The target is the sulfur carrier subunit of molybdopterin synthase from Alphaproteobacteria, a small protein involved in making the molybdenum cofactor. The site is a largely hydrophobic patch of strands and loops, with charged side chains around it.

Target sequence: MARVMFFGRLRDIAQCSERPVPFDGALSLDAFRRLVASGDDDLARALQAESTRVAVNATIAPRSVDLVIHPGDEVAFMPPFSGG

Starting design, a 94-residue minibinder: MSAEVKKRAKKVANSLDVRKILNIYQKFEDGDEEQKKIYEEIFGPDLKKIKKAIIELLKIMGVDVDGMDEEFKKMSPSEIIFLLFDLLMEVESN

This is the structural model for those sequences.
């Protein structure tokens, strides 16, 4: 499973600062966002916002959609400060 | 950005301990007002290094950095760290 961390106002939306996210295989970052949000429309919208930054294994992710998330990865979601 | 500009910016990015910076960001986001004052003192050197990295990245990208010290005074530690994240995203995207 991946370790997901929520920063800033995302913690209030997710109602946690961190959660494990179980899955098998590999997912695109877009598919991973949907899995993390899992039926929570407010969280889904927040994670998909262009202004929300992502770090994977302590590297800030590019804008590209080619990034792939694997089990064991550490994924951080960071909203813009002033938009919070 | 050109390949040479990207190479210079990547060197700055690689000099940063992003795991440490993420942890500092979380502490500022989680802290109450008293804790934040303590964190500003404890992580003062780290925040200074972050500000220097922001200025260096902006210079490499051709941005005028005059007045950035005054802009930092108007920003919270969380805002400063997020600006670094935004610049690092630009480095990785190009």
């Amino acid at each position: 499973m991946a370790r997901v961390m929520f920063f800033g106002r995302l913690r209030d939306i997710a109602q946690c600062s961190e959660r494990p996210v179980p899955f098998d295989g590999a997912l695109s970052l877009d598919a991973f966002r949907r899995l993390v949000a899992s039926g929570d429309d407010d969280l889904a919208r927040a994670l998909q916002a262009e202004s929300t930054r992502v770090a994977v294994n302590a590297t800030i992710a590019p804008r590209s959609v080619d990034l792939v998330i694997h089990p064991g990865d550490e994924v951080a979601f960071m909203p813009p400060f002033s938009g919070g | 950005m050109s390949a040479e500009v990207k190479k210079r910016a990547k060197k700055v990015a690689n000099s940063l301990d992003v795991r440490k910076i993420l942890n500092i960001y979380q502490k500022f986001e989680d802290g109450d007002e008293e804790q934040k004052k303590i964190y500003e003192e404890i992580f003062g050197p780290d925040l200074k290094k972050i500000k220097k990295a922001i200025i260096e990245l902006l210079k490499i990208m051709g941005v005028d950095v005059d007045g950035m010290d005054e802009e930092f005074k108007k920003m919270s530690p969380s805002e400063i760290i997020f600006l670094l994240f935004d610049l690092l995203m630009e480095v990785e995207s190009n």

At the start, binder helix 2 lies against target Phe7 and Ala58, while helix 5 covers target Ile60, Met78 and Phe81 and forms salt bridges with target Arg53 and Arg63. All structures and outcomes here are computed, with no experimental confirmation. Every substitution is in the binder, and each candidate is built on and compared with the current lead, the best design so far.

The Met89Val variant is predicted to engage the target more strongly than the starting design. On helix 5, valine keeps methionine's contacts with target Arg53 and Arg63 and adds target Ile60, so a compact, branched side chain may fit this spot better. Elsewhere, binder Gln26 gains a hydrogen bond to target Glu18, while binder Phe82 loses some packing. This becomes the current lead.

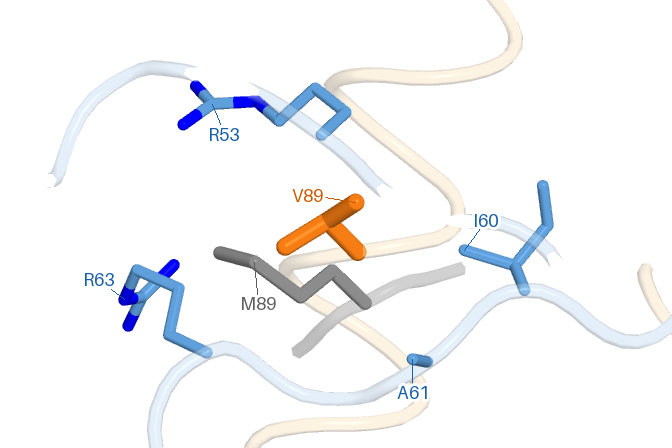
Met89Val beside target Arg53, Ile60 and Arg63, with the old side chain gray, the new one orange and target residues blue. Only one of the repeated predictions is pictured each time, with dashes for its possible hydrogen bonds; some don't hold up in repeat predictions, and the text doesn't count them.

Taken on its own, Phe82Leu appears to favor binding in the prediction and is carried forward. The helix 5 phenylalanine touches target Phe7, Gly8, Pro79 and Phe81, and leucine keeps only the last two. Binder Glu29 also loses its hold on target Arg11. With contacts only lost, they don't explain the gain.

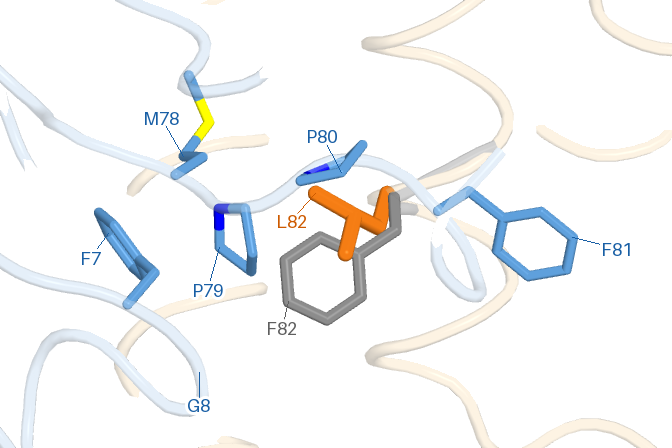
Phe82Leu with target Phe7, Gly8, Pro79 and Phe81.

The Gln26Lys/Glu29Asp/Glu71Arg candidate shows improved predicted binding and becomes the current lead. On helix 2, Lys26 turns the hydrogen bond with target Glu18 into a salt bridge, despite sitting near the positive target Arg3. Binder Asp29 gains a salt bridge and a backbone hydrogen bond to target Arg11, while Arg71 on helix 4 only grazes target Gly83. Better charge pairing is a plausible cause, though no substitution is isolated.

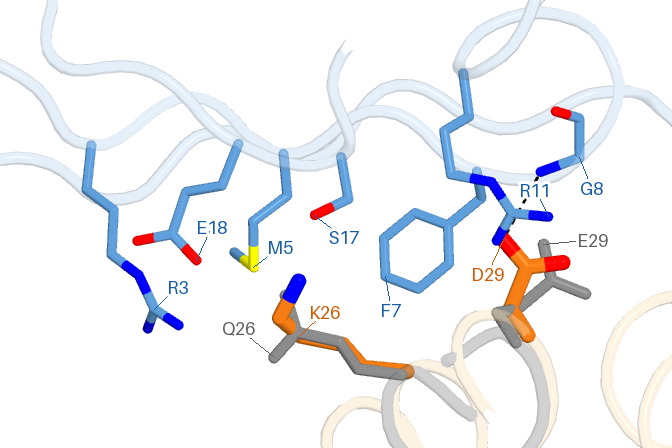
Gln26Lys and Glu29Asp with target Arg3, Phe7, Arg11 and Glu18.

The Asp30Glu/Ser78Met change decreases the binder's computed affinity and is dropped. On helix 2, Glu30 gives up aspartate's salt bridge with target Arg11 and merely brushes target Ser17. Binder position 78, on helix 5, makes no lasting contact as either residue. Binder Tyr25 and Asp29 also lose packing, and either substitution could be responsible.

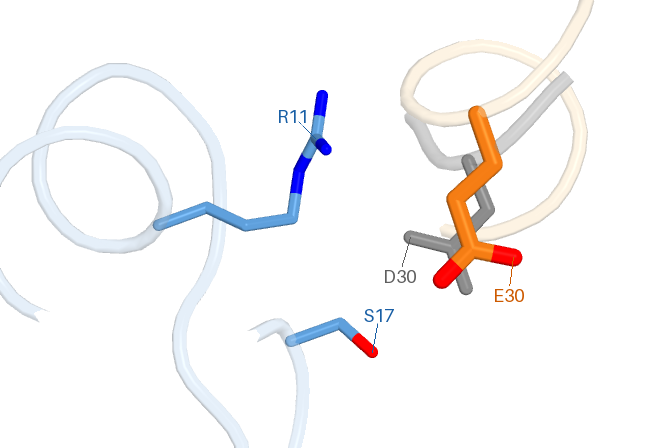
Asp30Glu with target Arg11 and Ser17.

Glu92Ala, near the end of helix 5, leaves predicted binding about as it is, so the current lead stays. Alanine rests against target Pro62 just as glutamate does, which suggests that this contact has no need of the carboxylate.

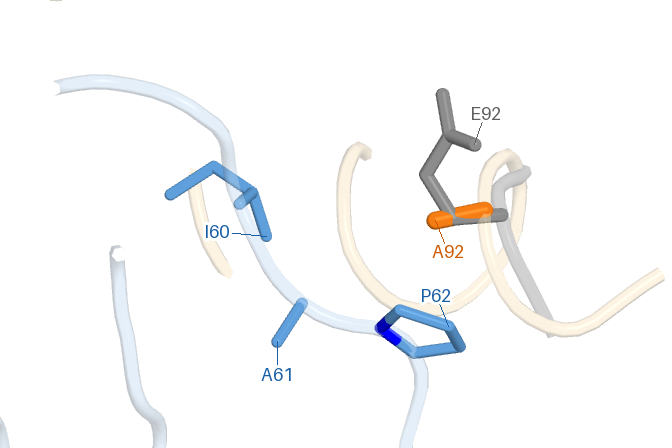
Glu92Ala with target Ile60, Ala61 and Pro62.

The Arg19Gly/Glu90Lys variant is expected to engage the target far less strongly than the current lead. On helix 2, Arg19 hydrogen-bonds to the backbone of target Asn57, lies against target Ala58 and pairs with target Glu74. Glycine keeps almost none of this and is a poor helix former too. On helix 5, Lys90 reverses a charge and loses the salt bridge with target Arg63, from which binder Val89 and Ser93 also detach. Losing polar anchors on both helices probably explains the size of the drop.

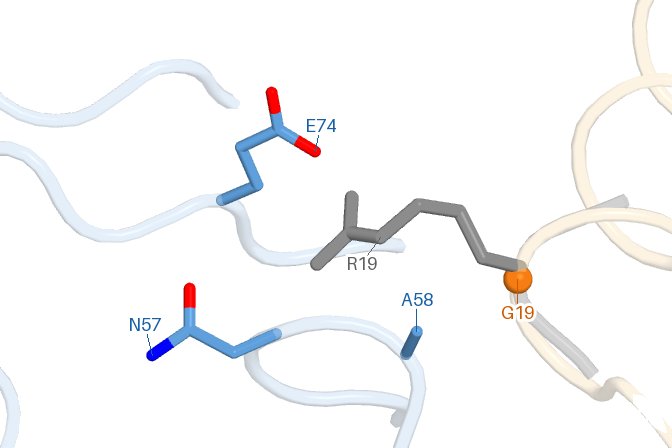
Arg19Gly with target Asn57, Ala58 and Glu74.

Taken together, Leu82Phe/Glu92Pro appears to strongly disfavor modelled binding. The restored phenylalanine regains target Pro79, but proline hardly reaches target Pro62. Although some contacts form nearby, binder Val89 leaves target Ile60 and binder Lys26 loses its salt bridge. Proline lacks the amide hydrogen a helix uses and may distort the end of helix 5, but the pair also undoes an earlier gain, so proline can't take all the blame.

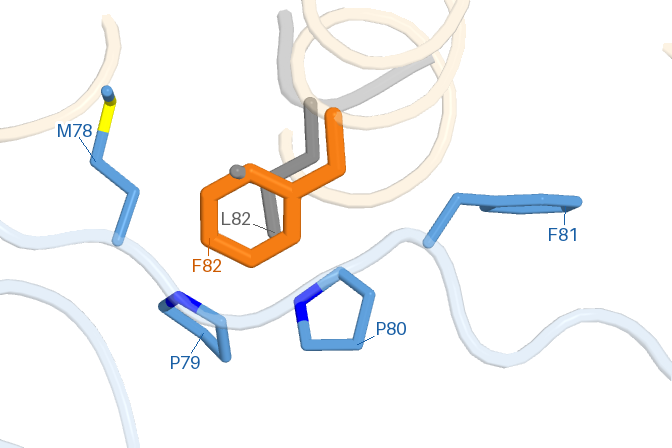
Leu82Phe with target Met78, Pro79, Pro80 and Phe81.

The Asp32Thr candidate shows essentially unchanged predicted binding and is not kept. This binder loop position has no persistent contact with the target before or after, which fits the neutral result.

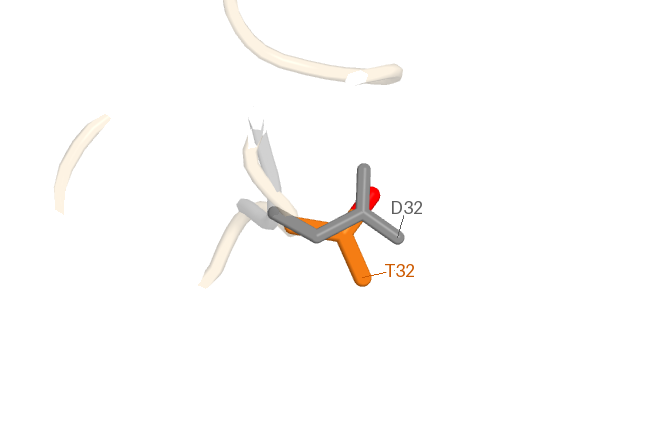
Asp32Thr, with no target residue near enough to be drawn.

Ser78Met alone decreases the binder's expected affinity. Neither side chain holds a contact with the target, yet across on helix 2, Tyr25 comes off target Met78, Lys26 loses its salt bridge with target Glu18, and Asp29 leaves target Phe7. The cost therefore looks indirect, perhaps a shift in how this version of the binder sits. The current lead keeps its serine.

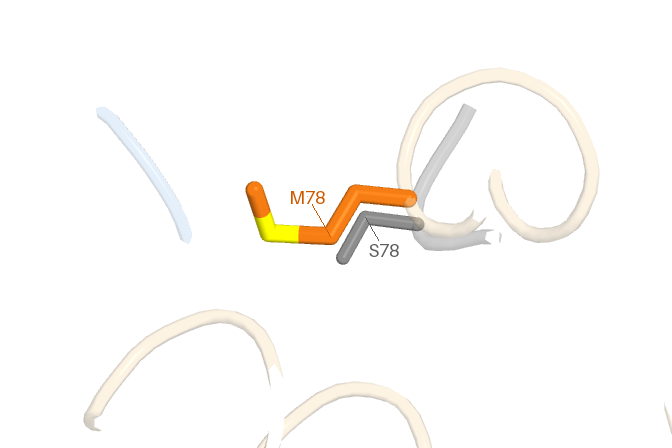
Ser78Met, with no target residue close enough to show.

Asp29Ser/Met75Gln, in helix 2 and a loop respectively, weakens predicted binding. Serine still touches target Phe7 and hydrogen-bonds to target Arg11, but loses the salt bridge and the hydrogen bond to the backbone of target Gly8. Glutamine lies against target Phe81 as methionine does. The missing carboxylate is the more visible explanation, although a more polar neighbor for that aromatic ring could also cost something.

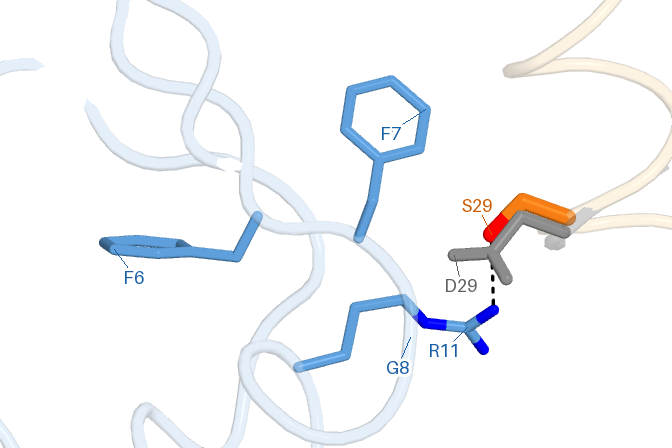
Asp29Ser with target Phe7, Gly8 and Arg11.

The Lys26Arg/Asp30Glu variant is predicted to engage the target about as strongly as the current lead, which stays in place. The salt bridges these positions make with target Glu18 and Arg11 disappear. In exchange, arginine hydrogen-bonds to the backbone of target Phe6 and Ser17, though near the like charge of target Arg11, and glutamate hydrogen-bonds to target Ser17. The gains and losses seem to cancel.

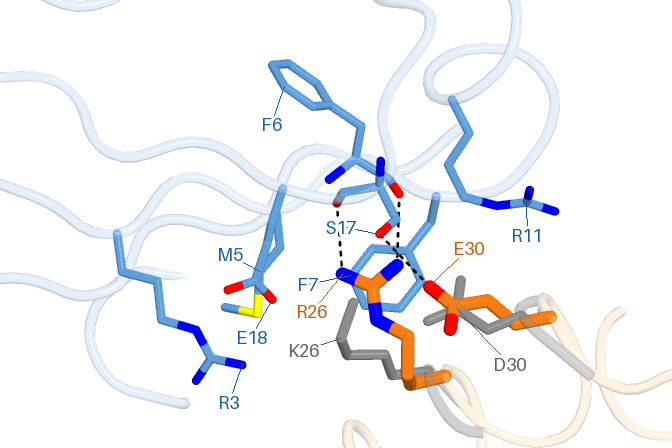
Lys26Arg and Asp30Glu with target Phe6, Arg11, Ser17 and Glu18.

As a set, Phe85Leu/Val89Pro/Glu92Asp appears to disfavor computed binding by a large margin. All three are on helix 5. Leucine keeps target Met78 but no longer spans to target Ile60, proline loses target Arg63 and only skims Ile60, and aspartate lets go of target Pro62. Thinner hydrophobic cover and a proline within the helix probably outweigh the new backbone hydrogen bonds to target Arg53.

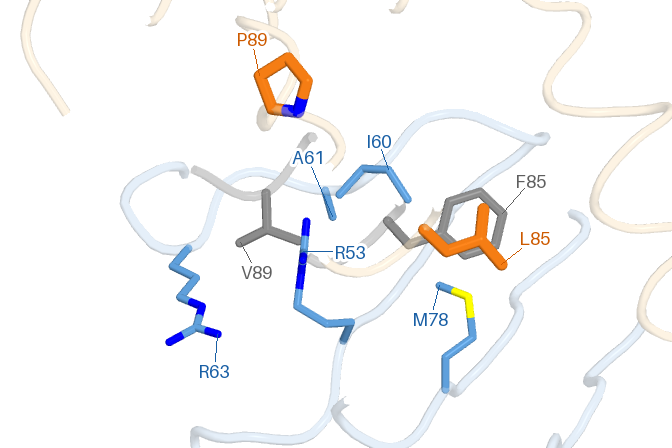
Phe85Leu and Val89Pro with target Arg53, Ile60, Arg63 and Met78.

The Leu22Phe/Lys26Arg/Glu79Phe candidate shows greatly reduced predicted binding. On helix 2, Phe22 adds target Met5, Ala58 and Met78 to leucine's contacts with target Phe7 and Ala76. On helix 5, position 79 touches target Phe81 either way. However, the salt bridges from binder positions 19 and 26 are lost, and binder Leu88 leaves target Ile60. The bulkier ring at 22 may displace its neighbors, but that isn't isolated here. Touching more residues need not mean a better fit.

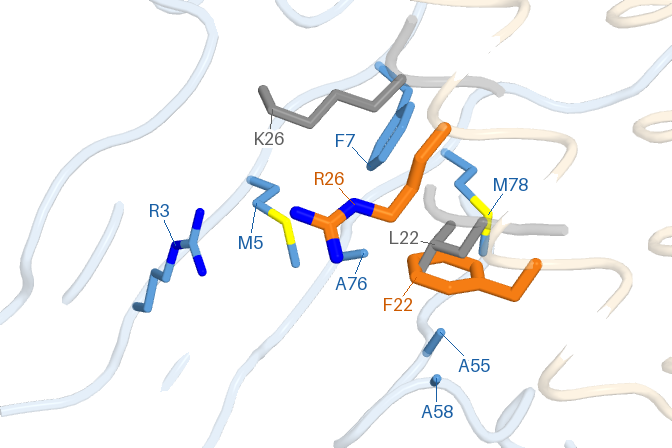
Leu22Phe and Lys26Arg with target Met5, Phe7, Ala58, Ala76 and Met78.

The Leu22Met/Asp86Glu change lowers modelled affinity and is also discarded. Methionine trades target Phe7 and Ala76 for target Ala55 and Ala58. On helix 5, Glu86 keeps the salt bridge with target Arg53 but loses target Pro80 and the hydrogen bond to the backbone of target Phe81. Even with charge conserved, an extra methylene may spoil the geometry, though either substitution could account for the loss.

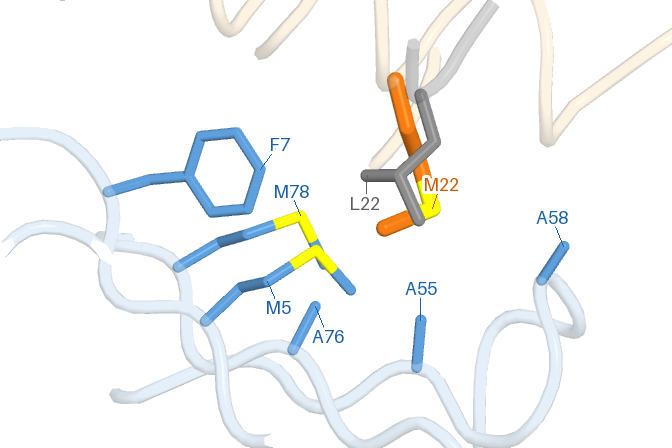
Leu22Met with target Phe7, Ala55, Ala58 and Ala76.

Tyr25Leu/Asp30Glu, both on helix 2, strengthens predicted binding and becomes the current lead. Leucine stays on target Phe7 but lacks tyrosine's contact with target Met78 in this comparison. Glutamate exchanges the salt bridge with target Arg11 for packing and a hydrogen bond at target Ser17, and binder Val89 regains target Arg53. Asp30Glu has now appeared in worse, neutral and better candidates, so the leucine or the combination may be what matters.

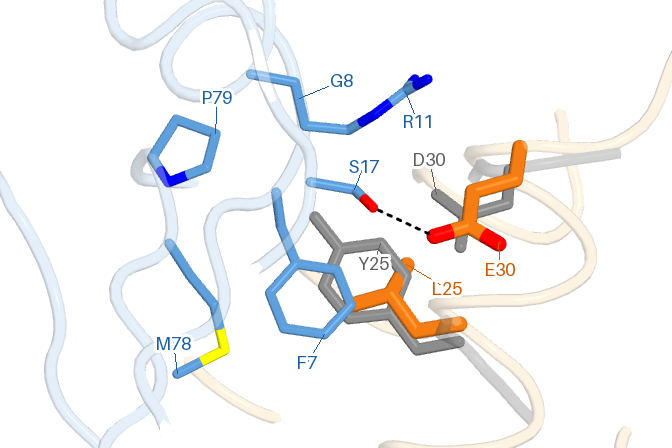
Tyr25Leu and Asp30Glu with target Phe7, Arg11, Ser17 and Met78.

The Ser78Met/Glu92Ala variant is predicted to engage the target more strongly than the current lead, and both substitutions are kept. The new methionine just grazes target Phe7 and Gly8, alanine stays against target Pro62, and binder Lys26 is no longer close to target Arg3. Less repulsion might help, but the contacts explain little. On the previous lead, Ser78Met alone is unfavorable and Glu92Ala neutral, so their effects seem to depend on each other or on the altered helix 2.

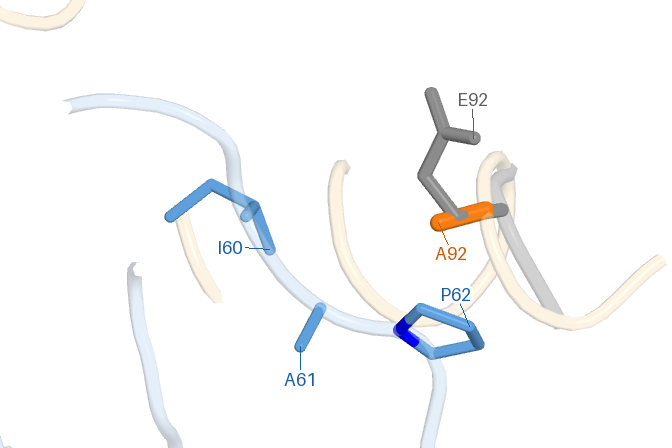
Glu92Ala beside target Ile60, Ala61 and Pro62.

That candidate is the best overall, with a confidently modelled interface and far better predicted binding than the start. It carries Tyr25Leu/Gln26Lys/Glu29Asp/Asp30Glu/Glu71Arg/Ser78Met/Phe82Leu/Met89Val/Glu92Ala.

Final sequence: MSAEVKKRAKKVANSLDVRKILNILKKFDEGDEEQKKIYEEIFGPDLKKIKKAIIELLKIMGVDVDGMDERFKKMSPMEIILLLFDLLVEVASN

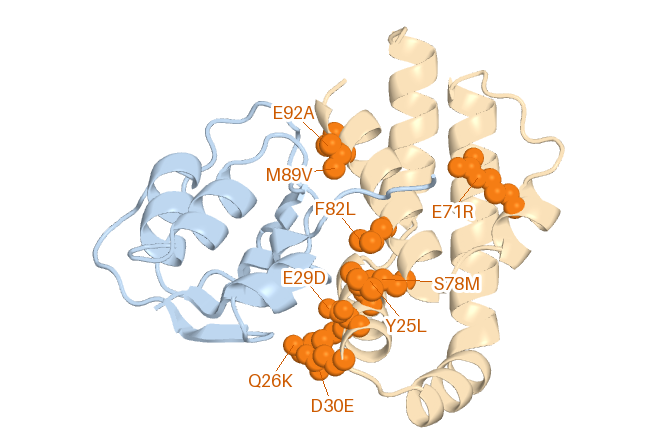
The final complex, with the target pale blue, the binder pale orange and side chains that differ from the start as orange spheres.

For this target, the predictions favor two helices presenting mostly medium-sized hydrophobic side chains. Binder Leu22 and Leu25 cover target Phe7, and binder Leu82 meets target Pro79 and Phe81. Binder Val18, Phe85, Leu88 and Val89 gather around target Ile60, with the phenylalanine also reaching target Met78. Alanine is enough at binder position 92 to meet target Pro62.

Around that core, they favor complementary charges: binder Arg19 and Lys26 opposite target Glu74 and Glu18, and binder Asp29, Asp86 and Glu90 opposite target Arg11, Arg53 and Arg63, respectively. Both of those short aspartates also hydrogen-bond to the target's backbone.

They disfavor candidates with proline in helix 5, with those charged anchors stripped or reversed, or with phenylalanine or methionine at binder position 22. These warnings all come from combined substitutions, so the individual causes remain inferences. Peripheral binder positions such as 30 and 78 are best judged afresh whenever the rest of the interface changes.